Q: What is the target?

A: A phage regulatory CII family protein from Pseudodesulfovibrio, or possibly one domain of it. The binder is a nanobody, numbered sequentially along its chain rather than by an antibody scheme.

Q: Here is the target: MSTPSLTEIVRDMVLNSGVPAKAVATEIRKPYTTLLRELNPDDDGCKLGVDLLGPIMKTCGNVAPLRFLASAMEYRIVPMQNVEPDKSTLADELLDDLPALAAYHKSMLDGENLEVVNRKMHQAIIELEENFVMYRRDYMKMAG

And the starting nanobody: EVQLVESGGGLVQAGGSLRLSCVASGITIKDGSLAWYRQPPGNERDWVATITQFVRLSADSVKGRFTVSRDNAKNTLYLQMNSLEPEDTATYYCWDYKNKIWGQGTLVTVSS

Modelled complex:
């Protein structure tokens, strides 16, 4: 099983999104046939410009290329603007952390495999981000 | 589990308007990529419009007449169809990119 290239990840995203590839090409103001050549990983002479990566992800509504790069660099990405808190108050949201954090700690004490532990760690991080999103929202209302 | 349920289809005269709804359950549509497709009688499904968290896009054949939108509080995707033509007659489907799930469809018939 081979590791896909960034070009393959972007091609997969463009070809399998809810937006037809021709519409993606139009949105980024690039000829469709040129886009297809630039997304062909076997075409050494025709490459997608790096400045187009963001616009293509936005159009497709998908950050798979960003996730691929972060993983390759041993980083993690967390959505900042699209995290929706589960609760209506900050106090309730802070209480959501305890079960997620406990599950993460218990998975390590129980000796679960790395994939399971990593997934629980990621869930705990999402809960913490939800806390900050709600705190910022409440802070901004007080400032207005 | 995850379901998409379309409604709002029906019979309408050419030049008229309809608004289709797609209610999602089991997922939150706020940050998703969701689309409308249509299948004219005896033909394949054609893309109509897509909404992502950043953009709204429509097929050239409906641009200026159809508008995709969503109401996050109601977890509902909409398709506002204006200036309907008989060629718009089709079963309209809601589609969710993340889960690869279709709705059941709602029939729109445009009479002349």
């Amino acid at each position: 099983m081979s590791t896909p290239s960034l070009t393959e990840i972007v091609r997969d995203m463009v070809l399998n999104s809810g937006v037809p590839a021709k519409a993606v090409a139009t949105e980024i103001r690039k000829p469709y046939t040129t886009l297809l050549r630039e997304l062909n990983p076997d075409d050494d002479g025709c490459k997608l410009g790096v400045d187009l990566l963001g616009p293509i992800m936005k159009t497709c509504g998908n950050v798979a290329p960003l996730r691929f790069l972060a993983s390759a660099m041993e980083y993690r990405i967390v959505p900042m603007q699209n995290v929706e808190p589960d609760k209506s108050t900050l106090a309730d949201e802070l209480l959501d952390d305890l079960p997620a954090l406990a599950a993460y700690h218990k998975s390590m004490l129980d000796g679960e495999n790395l994939e399971v532990v990593n997934r629980k760690m990621h869930q705990a991080i999402i809960e913490l981000e939800e806390n900050f999103v709600m705190y910022r929202r409440d802070y901004m209302k007080m400032a207005g | 589990e995850v379901q998409l349920v379309e409604s709002g289809g029906g019979l309408v005269q050419a030049g008229g308007s309809l608004r289709l709804s797609c209610v999602a359950s089991g997922i939150t549509i706020k940050d998703g990529s969701l689309a409308w497709y249509r299948q004219p009688p005896g033909n394949e499904r054609d893309w109509v419009a897509t909404i992502t968290q950043f953009v709204r896009l429509s097929a050239d054949s409906v641009k200026g007449r159809f508008t995709v939108s969503r109401d996050n509080a109601k977890n509902t995707l909409y398709l506002q169809m204006n200036s309907l033509e008989p060629e718009d007659t089709a079963t309209y489907y809601c589609w969710d990119y993340k889960n690869k799930i279709w709705g059941q469809g709602t029939l729109v018939t445009v009479s002349s």

Where is the site?

A: It spans target N16 to P20, mostly loop, the helical A23, T26 and E27, a helix end and turn from M57 to V63, and loop residues Q81, N82 and E84. All structures and binding outcomes here are computer predictions, not measurements. The starting nanobody has no reliable pose, so its contacts are unknown.

Q: The first design makes the replacements T52S and L57V in the nanobody's CDR2. Do they raise predicted binding?

A: They don't; they lower it. Both shorten a side chain, but with no reliable pose the reason is unclear. The start remains the best design so far.

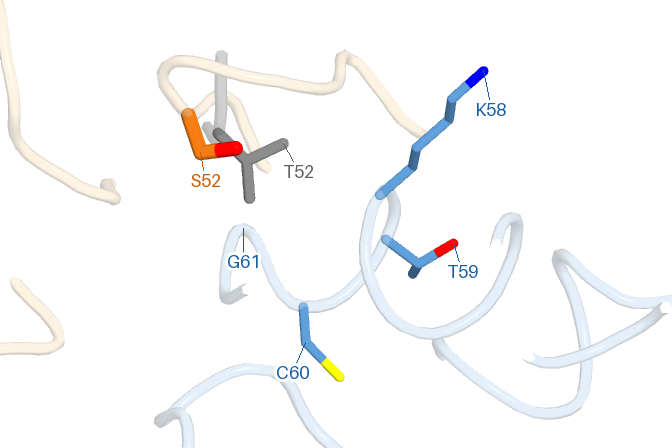
T52S beside target K58 to G61, with the old side chain in gray, the new in orange and target residues in blue. Throughout, dashed lines are the polar contacts of just the one model drawn; the text goes by what most predictions agree on, which may be fewer bonds.

Q: Is a design with Q53E in CDR2 and Y97H in CDR3 predicted to bind worse than the start?

A: Yes, worse. It adds a negative charge and shrinks an aromatic ring, but there is still no pose from which to judge either change.

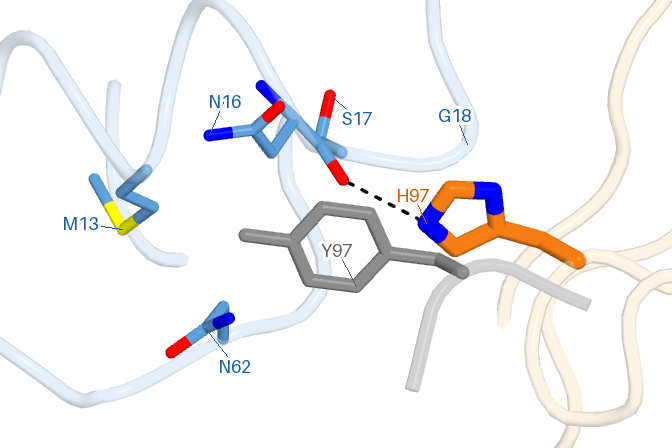
Y97H with target M13, N16, S17, G18 and N62.

Q: T52L alone trades a small hydroxyl-bearing side chain for a larger hydrophobic one. Is this a stronger binder?

A: No, it is predicted to be weaker. Its placement stays uncertain, so no contact explains the loss.

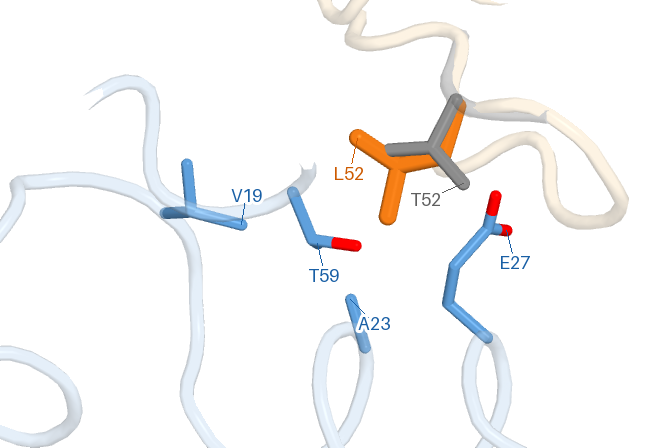
T52L near target V19, A23, E27 and T59, with the old binder laid onto the new pose.

Q: Do T52H and L57H, which put polar rings into CDR2, sacrifice binding strength?

A: No, predicted strength is preserved. Binder H57 rests against target K58, and binder H52 grazes target V63. These contacts bring no gain, and the start is kept.

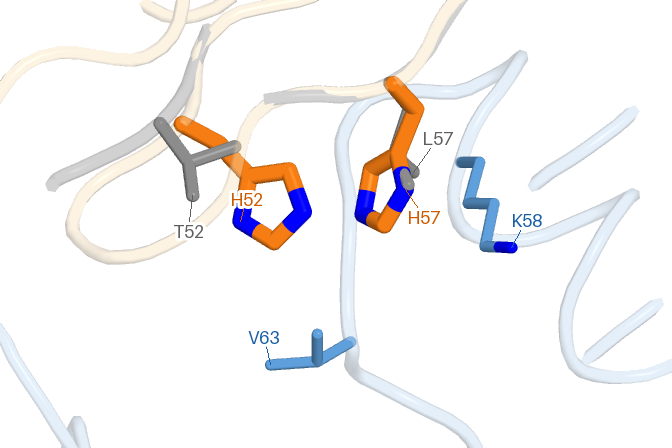
T52H and L57H with target K58 and V63, the old binder laid onto the new pose.

Q: F54S removes an aromatic ring from CDR2. What is the predicted consequence for target engagement?

A: Probably weaker engagement. The ring may offer useful hydrophobic surface, though without a trustworthy pose that is a guess.

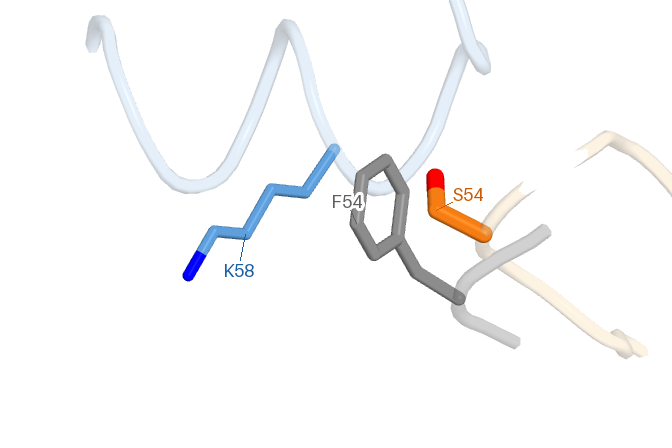
F54S beside target K58.

Q: Could S33E in CDR1, together with F54P, boost binding?

A: No, predicted binding falls, and the pose stays unresolved. The added charge, the missing ring or proline's constraint on the backbone could each be responsible.

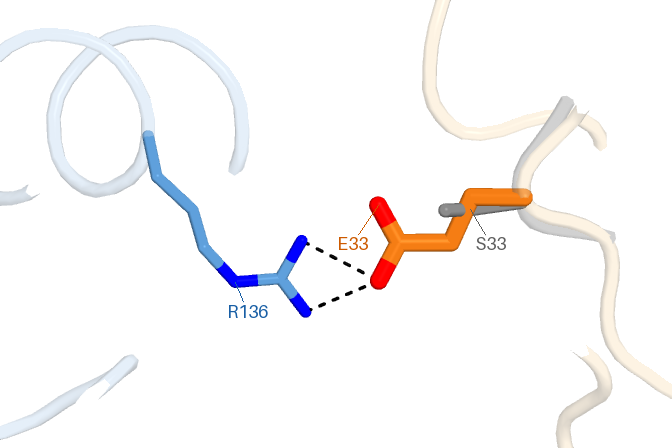
S33E near target R136, with the old binder laid onto the new pose.

Q: Do K30R, T52P, L57M and Y97V, spread across the three CDRs, raise predicted binding?

A: They don't; they lower it. No dependable pose emerges, and the replacements can't be judged separately. The start is still the best design so far.

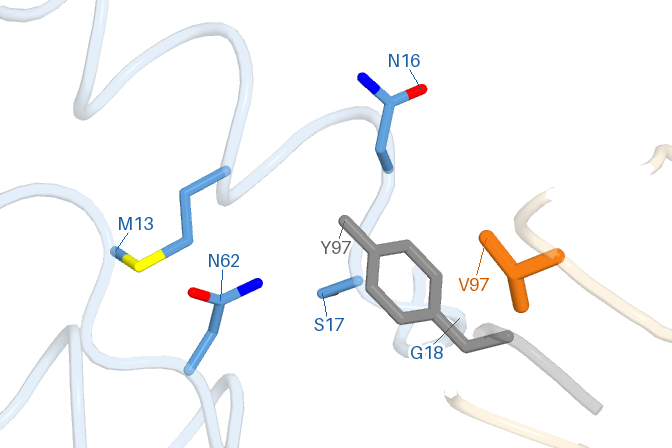
Y97V with target M13, N16, S17, G18 and N62.

Q: D31N removes a negative charge from CDR1, and T52N puts an amide in CDR2. Is this design worse at binding than the start?

A: No, it is predicted to be far better, and it becomes the best design so far. It has a defined pose, in which binder N52 hydrogen-bonds to the backbone of target K58 and T59 and lies against G61, while binder N31 brushes target N82.

Helix ends often expose backbone carbonyls, and asparagine may have the reach and donor geometry to meet them in a way that the threonine, serine, leucine, histidine and proline at binder position 52 do not. D31N arrives with it, however, so the credit belongs to the pair.

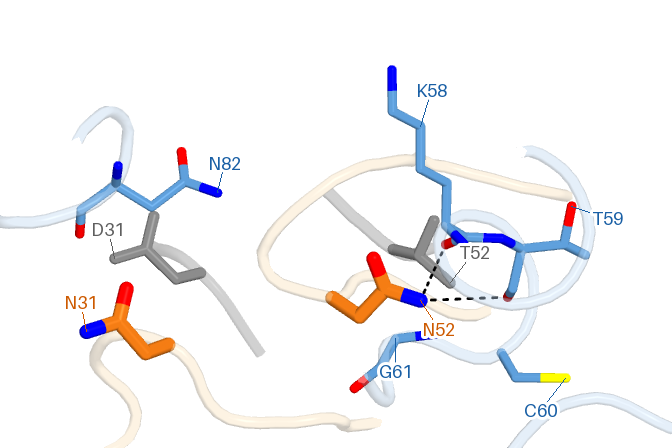
T52N and D31N with target K58 to G61 and N82.

Q: In that design, binder Y97 lies against target N16, S17 and G18 and hydrogen-bonds to the N16 backbone. Is the Y97N design a stronger binder?

A: Yes, it is predicted to be stronger, and it is carried forward. Binder N97 hydrogen-bonds to the backbone of target N16, S17 and G18 and still touches G18. Binder S33 also gains a bond to the target's S17 backbone. A compact amide seems to suit this exposed main chain better than a bulky ring does.

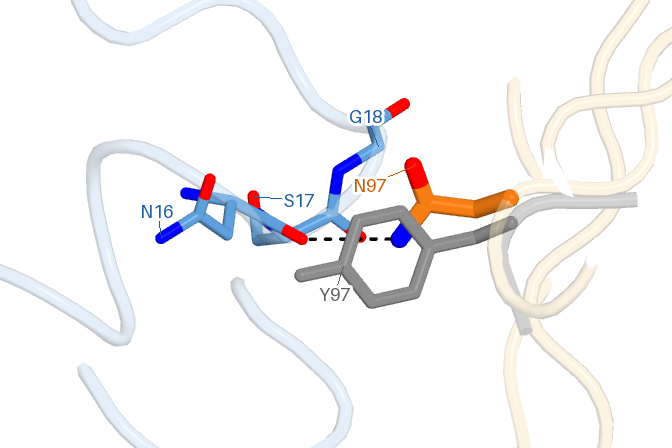
Y97N with target N16, S17 and G18.

Q: Next come V55K, R56T and L57V in CDR2, with N99T in CDR3. Binder V55 rests on target K58 and T59, binder L57 on target V19 and E27, and the other two make no lasting contact. Do these replacements sacrifice binding strength?

A: No, predicted strength improves, and this becomes the best design so far. Binder K55 keeps the contacts with target K58 and T59, and both leans on and forms a salt bridge with target E27. Binder V57 retains the leucine's partners, T56 skims target E27, and T99 stays clear. Elsewhere, binder K30 pairs with target E84, and binder W47 and W95 settle on target V19 and G18, respectively.

Lysine plausibly fits because its long carbon stem preserves packing while its tip reaches the acid, but no design tests it alone.

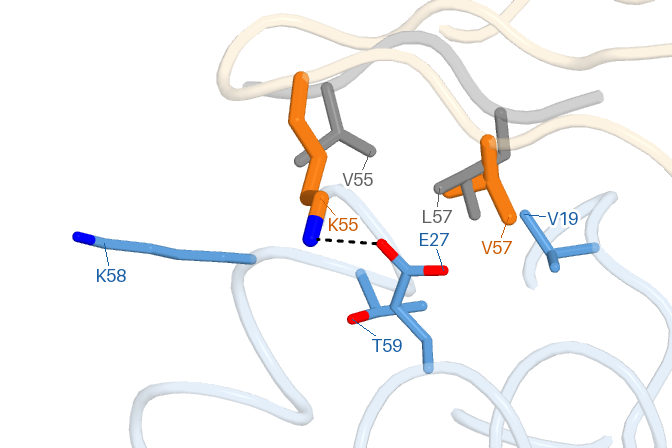
V55K and L57V with target V19, E27, K58 and T59.

Q: Now N31D, N52D, F54E and T56N. Binder N31 hydrogen-bonds to target N82, and N52 to the backbone of target K58 and T59. Binder F54 covers target K58, G61 and V63, and T56 only skims target E27. What is the predicted consequence for engagement?

A: Probably much weaker engagement, and the reliable pose is lost. Aspartate has asparagine's shape but normally cannot donate hydrogen bonds, and glutamate is a poor substitute for a ring on a nonpolar patch. The added acids may also be repelled by target E27 and E84. Any of these could contribute, and all four replacements are dropped.

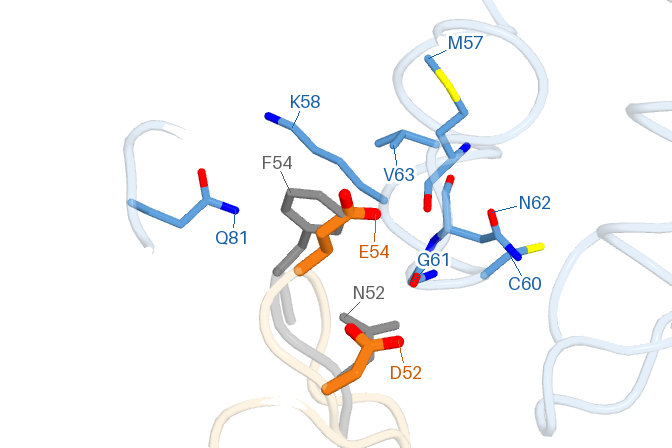
F54E and N52D with target M57, K58, C60 to V63 and Q81, the variant laid onto the earlier design's pose.

Q: Binder V57 sits against target V19 and E27. Could V57A boost binding?

A: No, it is predicted to reduce it. Alanine still touches target E27 but no longer reaches V19, and binder K55 stops packing against E27. A new hydrogen bond from binder Y37 to the target's G18 backbone doesn't compensate. This spot probably needs more hydrophobic bulk than a methyl group, so valine stays.

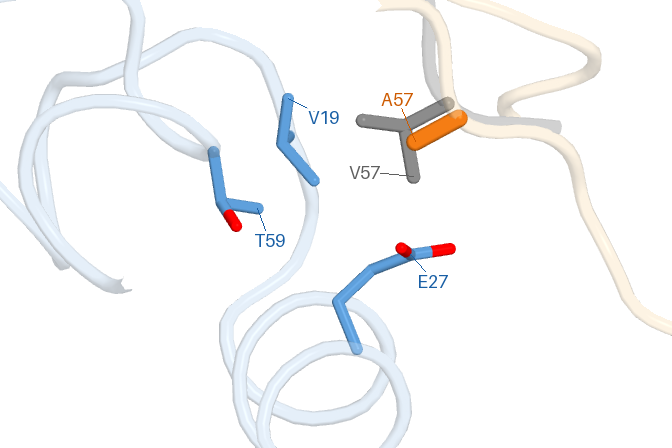
V57A with target V19, E27 and T59.

Q: Binder K100, in CDR3, has no persistent contact with the target. Does K100Q raise predicted binding?

A: It doesn't; binding is flat, and the replacement is not kept. The glutamine also stays off the target. The salt bridge between binder K30 and target E84 disappears, which suggests that it matters little.

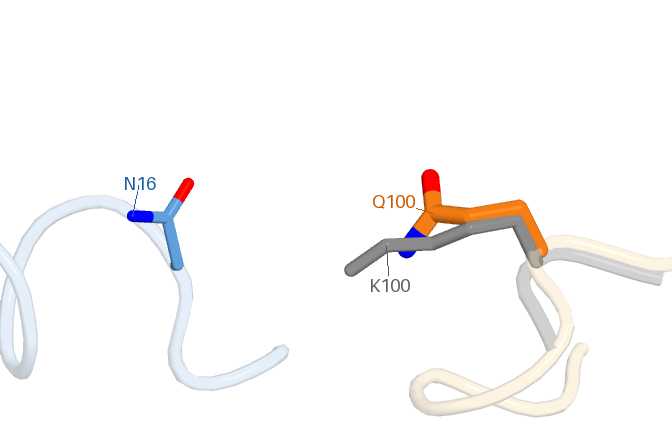
K100Q near target N16.

Q: Consider S33V, Q53M, T99Y and K100Q. Binder S33 hydrogen-bonds to the target's S17 backbone, Q53 grazes target G61, Q81 and N82, and T99 and K100 make no lasting contact. Is this design predicted to bind worse than the best design so far?

A: No, they're comparable, so nothing is carried forward. Binder V33 brushes target S17 and G61, M53 brushes target Q81 and N82, and Y99 and Q100 remain out of contact. Binder positions 33 and 97 both lose their bonds to target S17. These positions may be tolerant, although gains and losses could be cancelling.

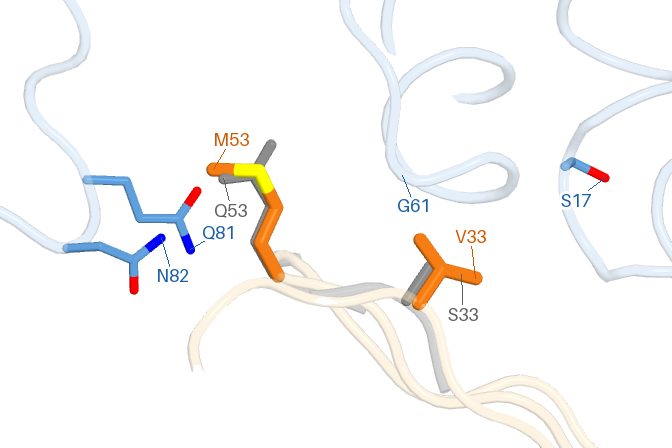
Q53M and S33V with target S17, G61, Q81 and N82.

Q: The next design has S33H, V57T, N97H and K100H. Binder S33 bonds to the backbone of target S17, and N97 to that of N16 and S17. Binder V57 touches target V19 and E27, while K100 is free. Is it a stronger binder?

A: No, it is predicted to be weaker, and it is set aside. Binder H33 and H97 keep the backbone bonds, and H100 stays free. Binder T57 loses target V19, K55 stops packing against target E27, and T50 loses its bond to the target's G18 backbone. Binder Q53 gains packing on target G61, and binder K63 a salt bridge with target E27, without making up the difference.

The lost V19 contact echoes V57A and suggests that hydrophobicity matters there as well as size, though the histidines may share the blame.

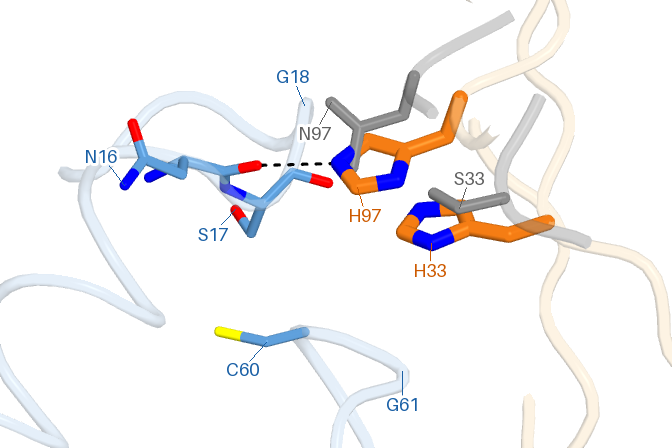
N97H and S33H with target N16, S17, G18, C60 and G61.

Q: Does S33V alone, replacing the serine that bonds to the target's S17 backbone, sacrifice binding strength?

A: No, predicted strength is preserved. The valine lightly touches target S17 and G61. Binder positions 33 and 97 again lose their bonds to S17, and binder K55 leaves target T59, while binder T50 gains packing on target G18. The S17 bonds therefore look dispensable, but with no gain the serine stays.

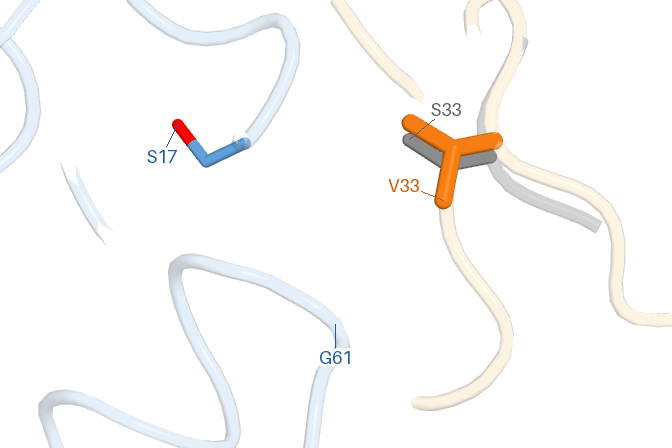
S33V with target S17 and G61.

Q: Which design is best overall?

A: The one carrying D31N, T52N, V55K, R56T, L57V, Y97N and N99T. It is predicted to bind far better than the start, with moderate confidence in the modelled interface.

Its sequence is: EVQLVESGGGLVQAGGSLRLSCVASGITIKNGSLAWYRQPPGNERDWVATINQFKTVSADSVKGRFTVSRDNAKNTLYLQMNSLEPEDTATYYCWDNKTKIWGQGTLVTVSS

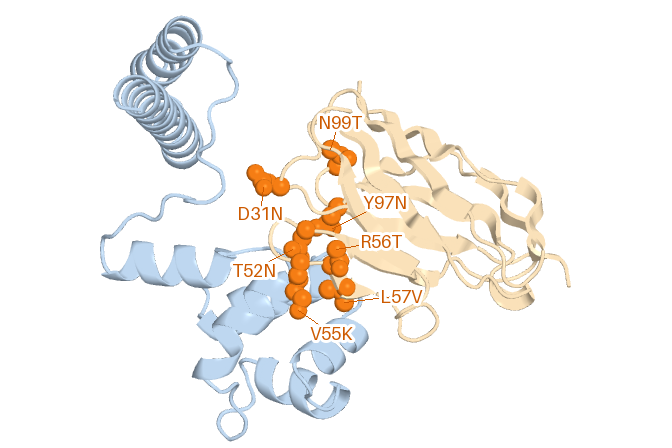
The whole final complex, with the target pale blue, the binder pale orange and side chains that differ from the start as orange spheres.

Q: What does this target want from a binder?

A: The predictions favor compact, neutral amides facing exposed backbone: binder N52 at target K58 and T59, and binder N97 at the loop beginning at target N16. Binder N31 adds a hydrogen bond to target N82, and binder T50 one to the target's G18 backbone. The clearest single improvement is Y97N; N31 and N52 are supported as a pair.

They also favor nonpolar cover around those bonds, with binder V57 on target V19, framework W47 on target V19, P20 and A23, W95 on target G18, and F54's ring over target K58, G61 and V63. A long, positive side chain at binder position 55 appears to suit target E27. Binder positions 33 and 100 tolerate the single replacements tried, 53 and 99 may also be flexible, and K30's salt bridge seems optional.

They argue against shrinking binder position 57 to alanine, probably against making it polar or giving up the ring at 54, and against placing acids at 31, 52 and 54 together.